# Designing a minibinder against a bacterial DUF4143 domain-containing protein

Target sequence: MNPKKVYCVDNGVVFVTSPSFTRDEGRRLENMVFAELRRRYSEIFYYNENRKECDFIVVRNSVPQLAIQVCYALTAENRKREVDGLLDALSFFKMGHGLILTYNQHDKFSVGDKTIEALPVSEYFKD

Starting binder: MILISKHSGRALLAFKTEDGEVYIALLSKKEAKKLGRIIKENKIDKPEFKNVEDYEKFLKELRQ

All structures here, and all judgments of whether a replacement strengthens, weakens or preserves binding, are computed rather than measured.

## The binder's sheet and the target's aromatic patch

The first mutant changes binder Leu3 to Ile, Arg10 to Asn and Lys46 to Glu. Leu3 rests on target Phe45, Tyr47 and Phe93, while Arg10 and Lys46 form salt bridges with target Glu43 and Glu49, respectively. The mutant is predicted to bind less strongly than the starting design. It cannot be placed reliably, perhaps because two charge pairs are removed.

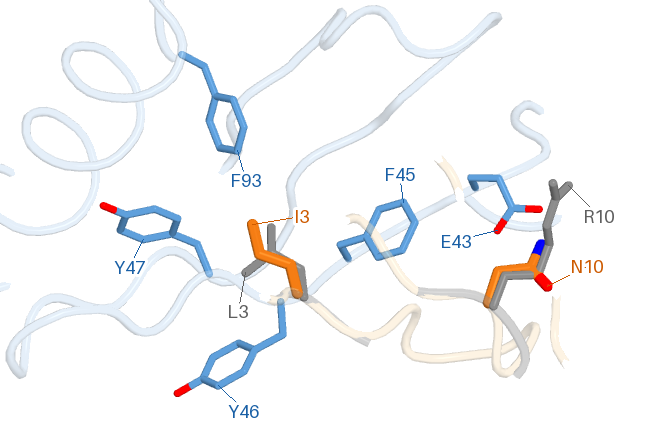
Leu3 to Ile and Arg10 to Asn are overlaid on the earlier pose, with old side chains gray, new ones orange and target residues, including Glu43 and Phe45, blue. Throughout, dashed lines are the polar contacts of just the one model drawn; some don't hold up in repeat predictions, and the text doesn't count them.

Next, binder Ile2 goes to Ala and Leu26 to Ile. Only Leu26 has a steady partner, target Phe45. The modelled interaction is strengthened, and both replacements are kept. Ala2 makes no lasting contact, but Ile26 adds target Glu43 and Val59, so its different branching may fit better.

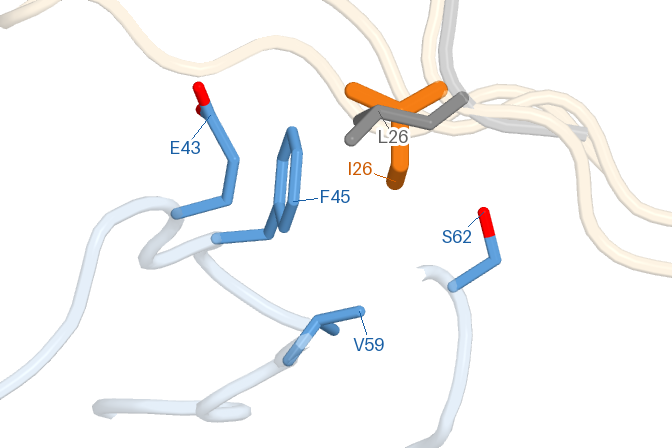
Leu26 to Ile is shown with target Glu43, Phe45 and Val59.

Binder Lys6 now changes to Ser, His7 to Pro and Ile24 to Pro. Lys6 has no steady partner, His7 touches target Phe34 and Arg38, and Ile24 meets target Ser62, Pro64 and Phe93. These replacements are predicted to weaken binding greatly. No dependable complex emerges. Proline lacks a backbone NH, so Pro24 may disrupt the third strand.

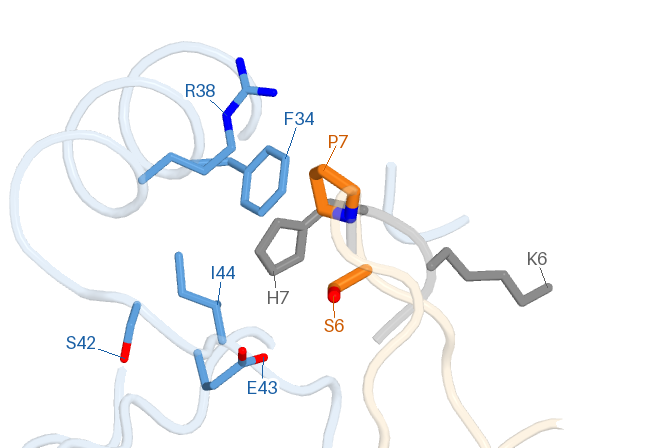
His7 to Pro and Lys6 to Ser are overlaid on the earlier pose near target Phe34 and Arg38.

Another mutant combines binder Leu3 to Phe, Leu12 to Tyr, Lys16 to Tyr and Ile24 to Asp. The old residues cover target Phe45, Tyr47, Pro64, Phe92 and Phe93, and Lys16 hydrogen-bonds to the target backbone. In the model, the mutant engages far less strongly than the best design so far. Its placement is uncertain; crowding an oily patch with rings and a charge is a plausible cause.

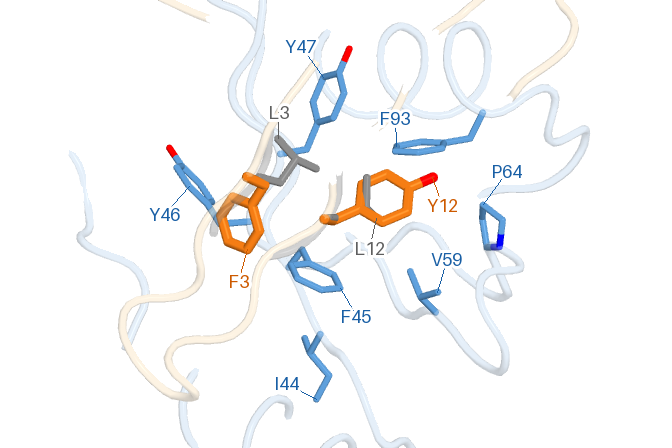
Leu3 to Phe and Leu12 to Tyr are overlaid on the earlier pose near target Phe45, Tyr47 and Phe93.

Consider binder Ile4 to Leu, Lys6 to Ser and Thr17 to Asp. Ile4 grazes target Phe45 and Tyr46; the others lack steady contacts. This mutant is predicted to bind far more strongly and becomes the best design so far. The binder shifts, and Leu4 nestles among target Phe45, Tyr46, Tyr47, Ile57 and Phe93, while Ser6 meets target Phe45. Binder Met1 lets go, Ala2 reaches target Glu49 and Phe92, and binder Leu3 gains a backbone hydrogen bond to that glutamate. Leucine's hydrophobic fit at position 4 probably contributes, although it is not tested alone.

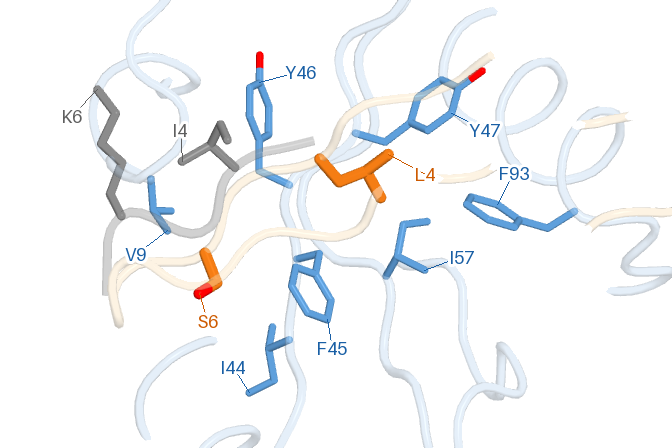
Ile4 to Leu and Lys6 to Ser appear near target Phe45, Tyr47 and Phe93, with the old binder overlaid on the new pose.

## Polar contacts around the patch

Binder Lys16 goes to Tyr and Lys29 to Arg. Lys16 lies against target Phe92 and hydrogen-bonds to the backbone of target Ser91 and Phe92; helical Lys29 has no partner. The predicted interaction is greatly weakened. Tyr16 keeps the packing but loses the hydrogen bonds, and binder Glu21 loses its salt bridge to target Lys94. Ring contact apparently cannot replace these polar links.

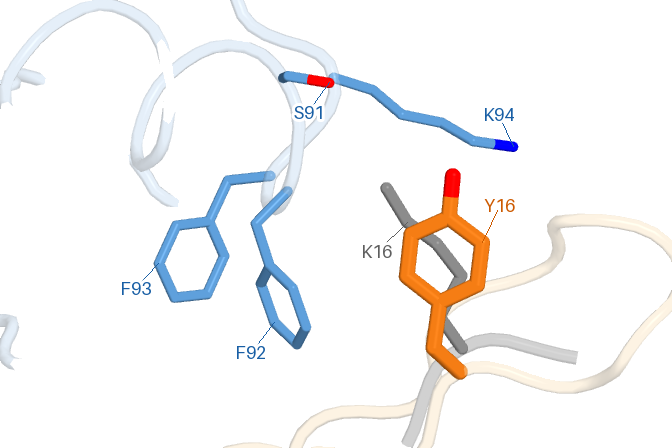
Lys16 to Tyr is shown with target Ser91, Phe92 and Lys94.

The next pair is binder Leu3 to Ile and Glu21 to Asp, at the backbone bond to target Glu49 and the bridge to target Lys94. It is predicted to weaken binding. Both links survive, so the contacts do not explain the result.

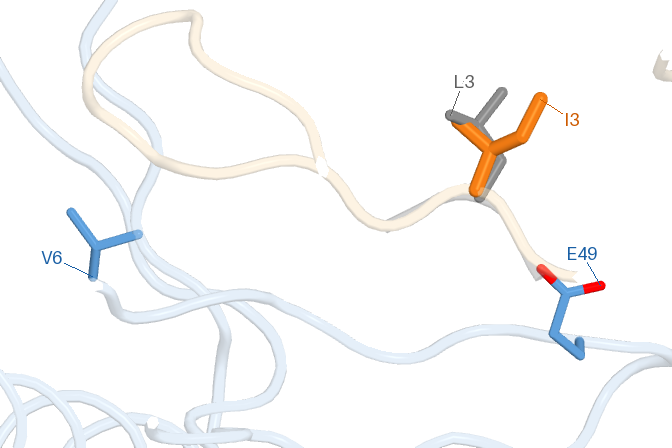
Leu3 to Ile is shown with target Val6 and Glu49.

Now binder Ala2 changes to Gln, Leu12 to Ile, Lys16 to Ile and Lys43 to Gln. The first three together touch target Phe45, Glu49 and Ser91 through Phe93; Lys43 has no partner. Computed engagement is far weaker than for the best design so far. No clear binding position emerges. One possible reason is that isoleucine cannot supply the side-chain hydrogen bonds of Lys16.

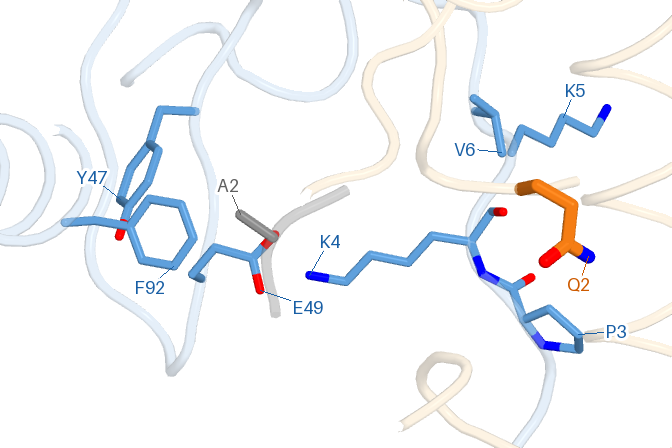
Ala2 to Gln is overlaid on the earlier pose near target Tyr47, Glu49 and Phe92.

## The binder's first loop and second strand

Take binder His7 to Gln, Lys16 to Arg, Ala32 to Leu and Ile39 to Glu. His7 touches target Phe34, Lys16 holds target Ser91 and Phe92, and the two helix residues lack target contacts. The mutant is expected to bind far less strongly. Its arrangement is unreliable; arginine may fit poorly, or the helix replacements may disturb the fold.

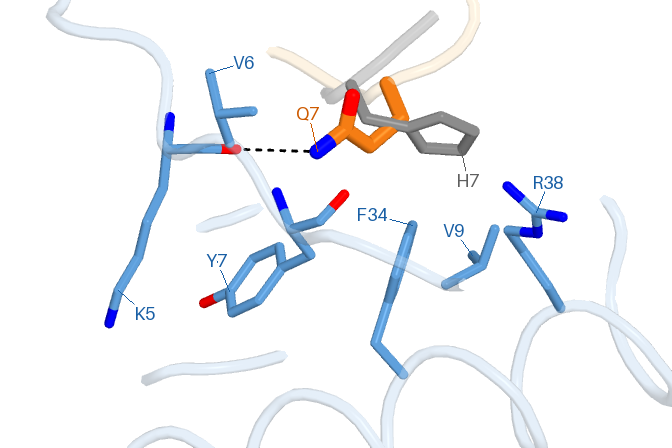
His7 to Gln is shown with target Phe34 and Arg38.

Binder His7 goes to Pro, Ser8 to Asp, Gly36 to Gln and Glu61 to Lys. Only His7 has a steady partner, target Phe34. The modelled interaction is strengthened, and all four are carried forward. Pro7 lies against target Phe34 and Tyr46, Asp8 brushes target Ser42, and binder Arg10 hydrogen-bonds to that serine's backbone. Proline may stiffen the loop while offering the rings a nonpolar surface. With Ser6 and Pro7 both accommodated, suspicion for the third mutant falls on Pro24, although the background differs.

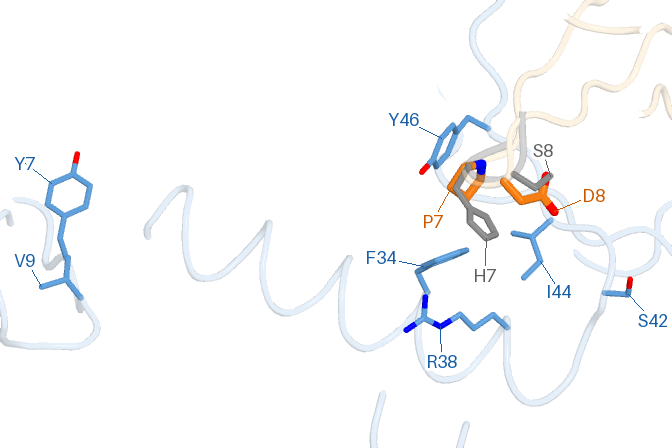
His7 to Pro and Ser8 to Asp are shown with target Phe34, Ser42 and Tyr46.

Next come binder Leu12 to Pro and Glu21 to Asp. Leu12 sits on target Phe45 and Phe93, and Glu21 pairs with target Lys94. The replacements are predicted to weaken binding greatly. The complex is poorly defined, plausibly because proline distorts the second strand and removes leucine's packing.

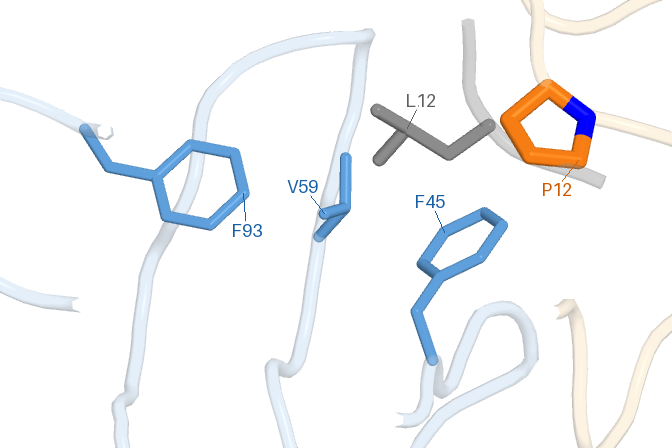
Leu12 to Pro is shown with target Phe45, Val59 and Phe93.

## Along the binder's strands

Binder Ala2 changes to Lys and Ser5 to Met. Ala2 touches target Glu49 and Phe92, while Ser5 pairs backbone to backbone with target Tyr46. The computed interaction is weakened. Met5 keeps that pairing and Lys2 adds target Tyr47, but binder Leu3 loses its bond to target Glu49. Extra bulk may displace the strand's end.

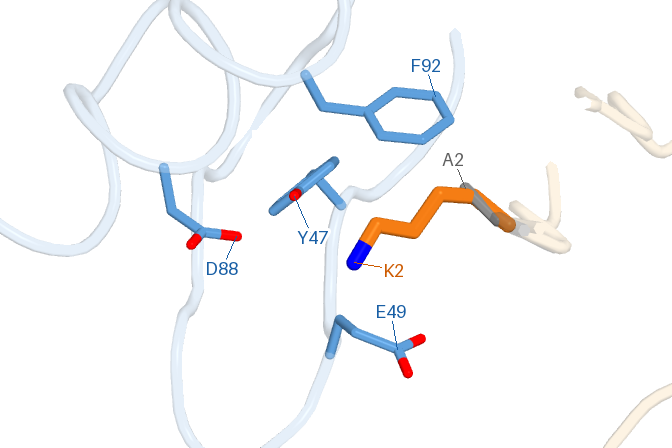
Ala2 to Lys is shown with target Tyr47, Glu49 and Phe92.

Consider binder Leu3 to Met, Leu4 to Ala and Arg10 to Gln. Leu3 bonds through its backbone to target Glu49, Leu4 sits in the aromatic patch, and Arg10 bonds to the backbone of target Ser42. The mutant is expected to bind far less strongly than the best design so far. It finds no reliable placement, possibly because alanine is too small to fill the space Leu4 leaves.

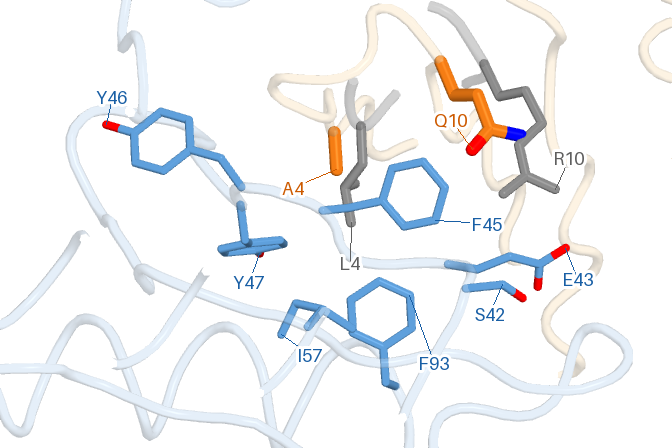
Leu4 to Ala and Arg10 to Gln are shown with target Ser42, Phe45, Tyr47 and Phe93.

On the third strand, binder Gly20 goes to Asn and Ile24 to Met. Gly20 skims target Lys94, and Ile24 rests on target Pro64 and Phe93. The predicted interaction is roughly preserved, and the mutant is not adopted. Asn20 makes a backbone hydrogen bond to target Lys94, Met24 adds target Ser62 and Val63, and binder Ile26 reaches target Glu43. These extra contacts seem to add little.

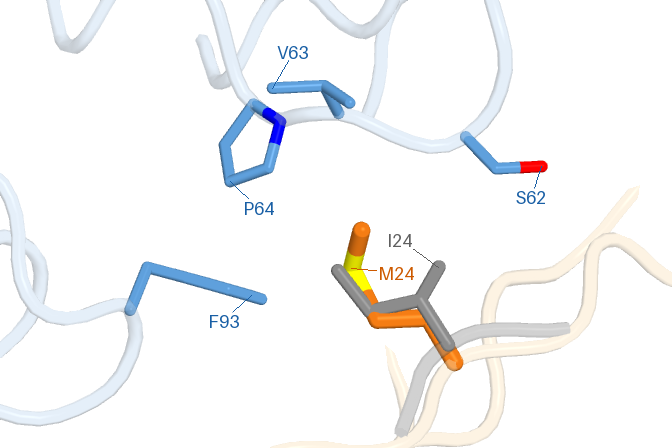
Ile24 to Met is shown with target Ser62, Val63, Pro64 and Phe93.

Now binder Ala2 goes to Asn and Ala11 to Val. Ala2 meets target Glu49 and Phe92, and Ala11 grazes target Phe45. The pair is predicted to weaken binding. Both positions keep their partners, but binder Leu3 loses its bond to target Glu49 and binder Val22 leaves target Lys94. A larger residue at position 2 may again nudge the strand away.

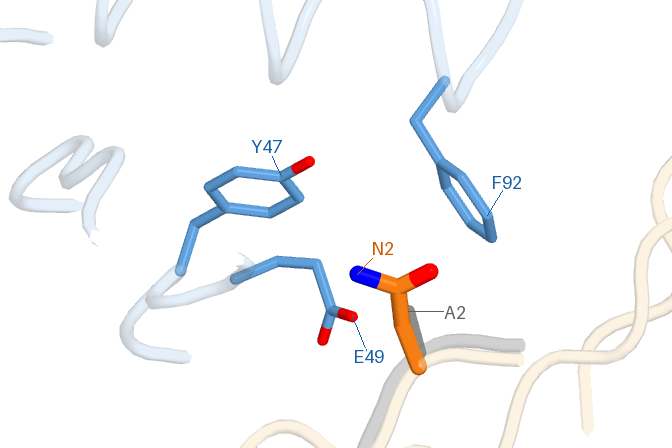
Ala2 to Asn is shown with target Tyr47, Glu49 and Phe92.

Take binder Ala2 to Tyr, Asp8 to Leu and Lys46 to His. Ala2 lies against target Glu49 and Phe92, Asp8 brushes target Ser42, and Lys46 bridges to target Glu49. Modelled engagement is far weaker than for the best design so far. Tyr2 keeps both partners and Leu8 meets target Arg38, but His46 makes no steady contact. Binder Leu3 loses its backbone bond, and Leu4 leaves target Phe45 and Tyr46. Losing both polar links to Glu49 may loosen the first strand.

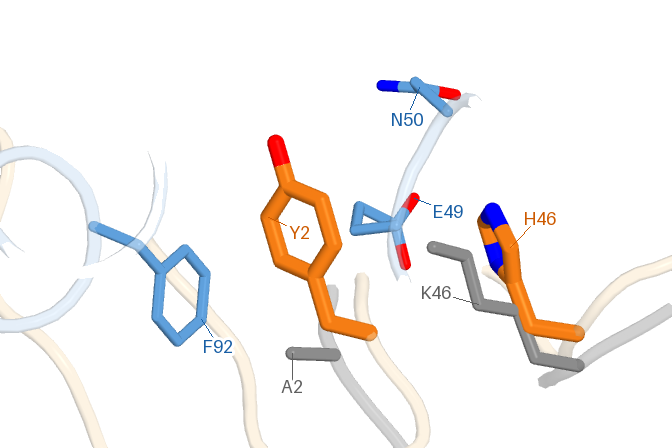
Ala2 to Tyr and Lys46 to His are shown with target Glu49, Asn50 and Phe92.

## The whole interface

The best design overall carries Ala2, Leu4, Ser6, Pro7, Asp8, Asp17, Ile26, Gln36 and Lys61. It is predicted to bind far more strongly than the starting design, through a confidently modelled interface.

Final binder: MALLSSPDGRALLAFKDEDGEVYIAILSKKEAKKLQRIIKENKIDKPEFKNVEDYEKFLKKLRQ

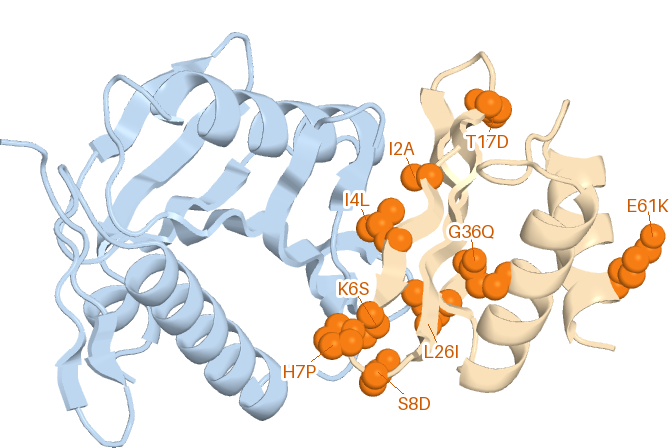
The final complex shows the target in pale blue and the binder in pale orange, with side chains that differ from the start as orange spheres.

The predictions favor aliphatic side chains over the target's aromatic patch around Phe45 and Phe93: binder Leu4, supported by Leu12, Ile24 and Ile26. Beside them, binder Ser5 pairs with the backbone of target Tyr46, and binder Pro7 meets target Phe34. Around the rim, they favor binder Lys16 for the backbone of target Ser91 and Phe92, binder Glu21 for target Lys94, binder Arg10 for target Ser42, and binder Lys46 for target Glu49.

They also favor a small residue at binder position 2, which seems to preserve the neighboring backbone bond. They argue against shrinking Leu4, replacing Lys16, putting proline within strands, or crowding the patch with rings and charge. Because every mutant combines replacements, each of these preferences remains an inference.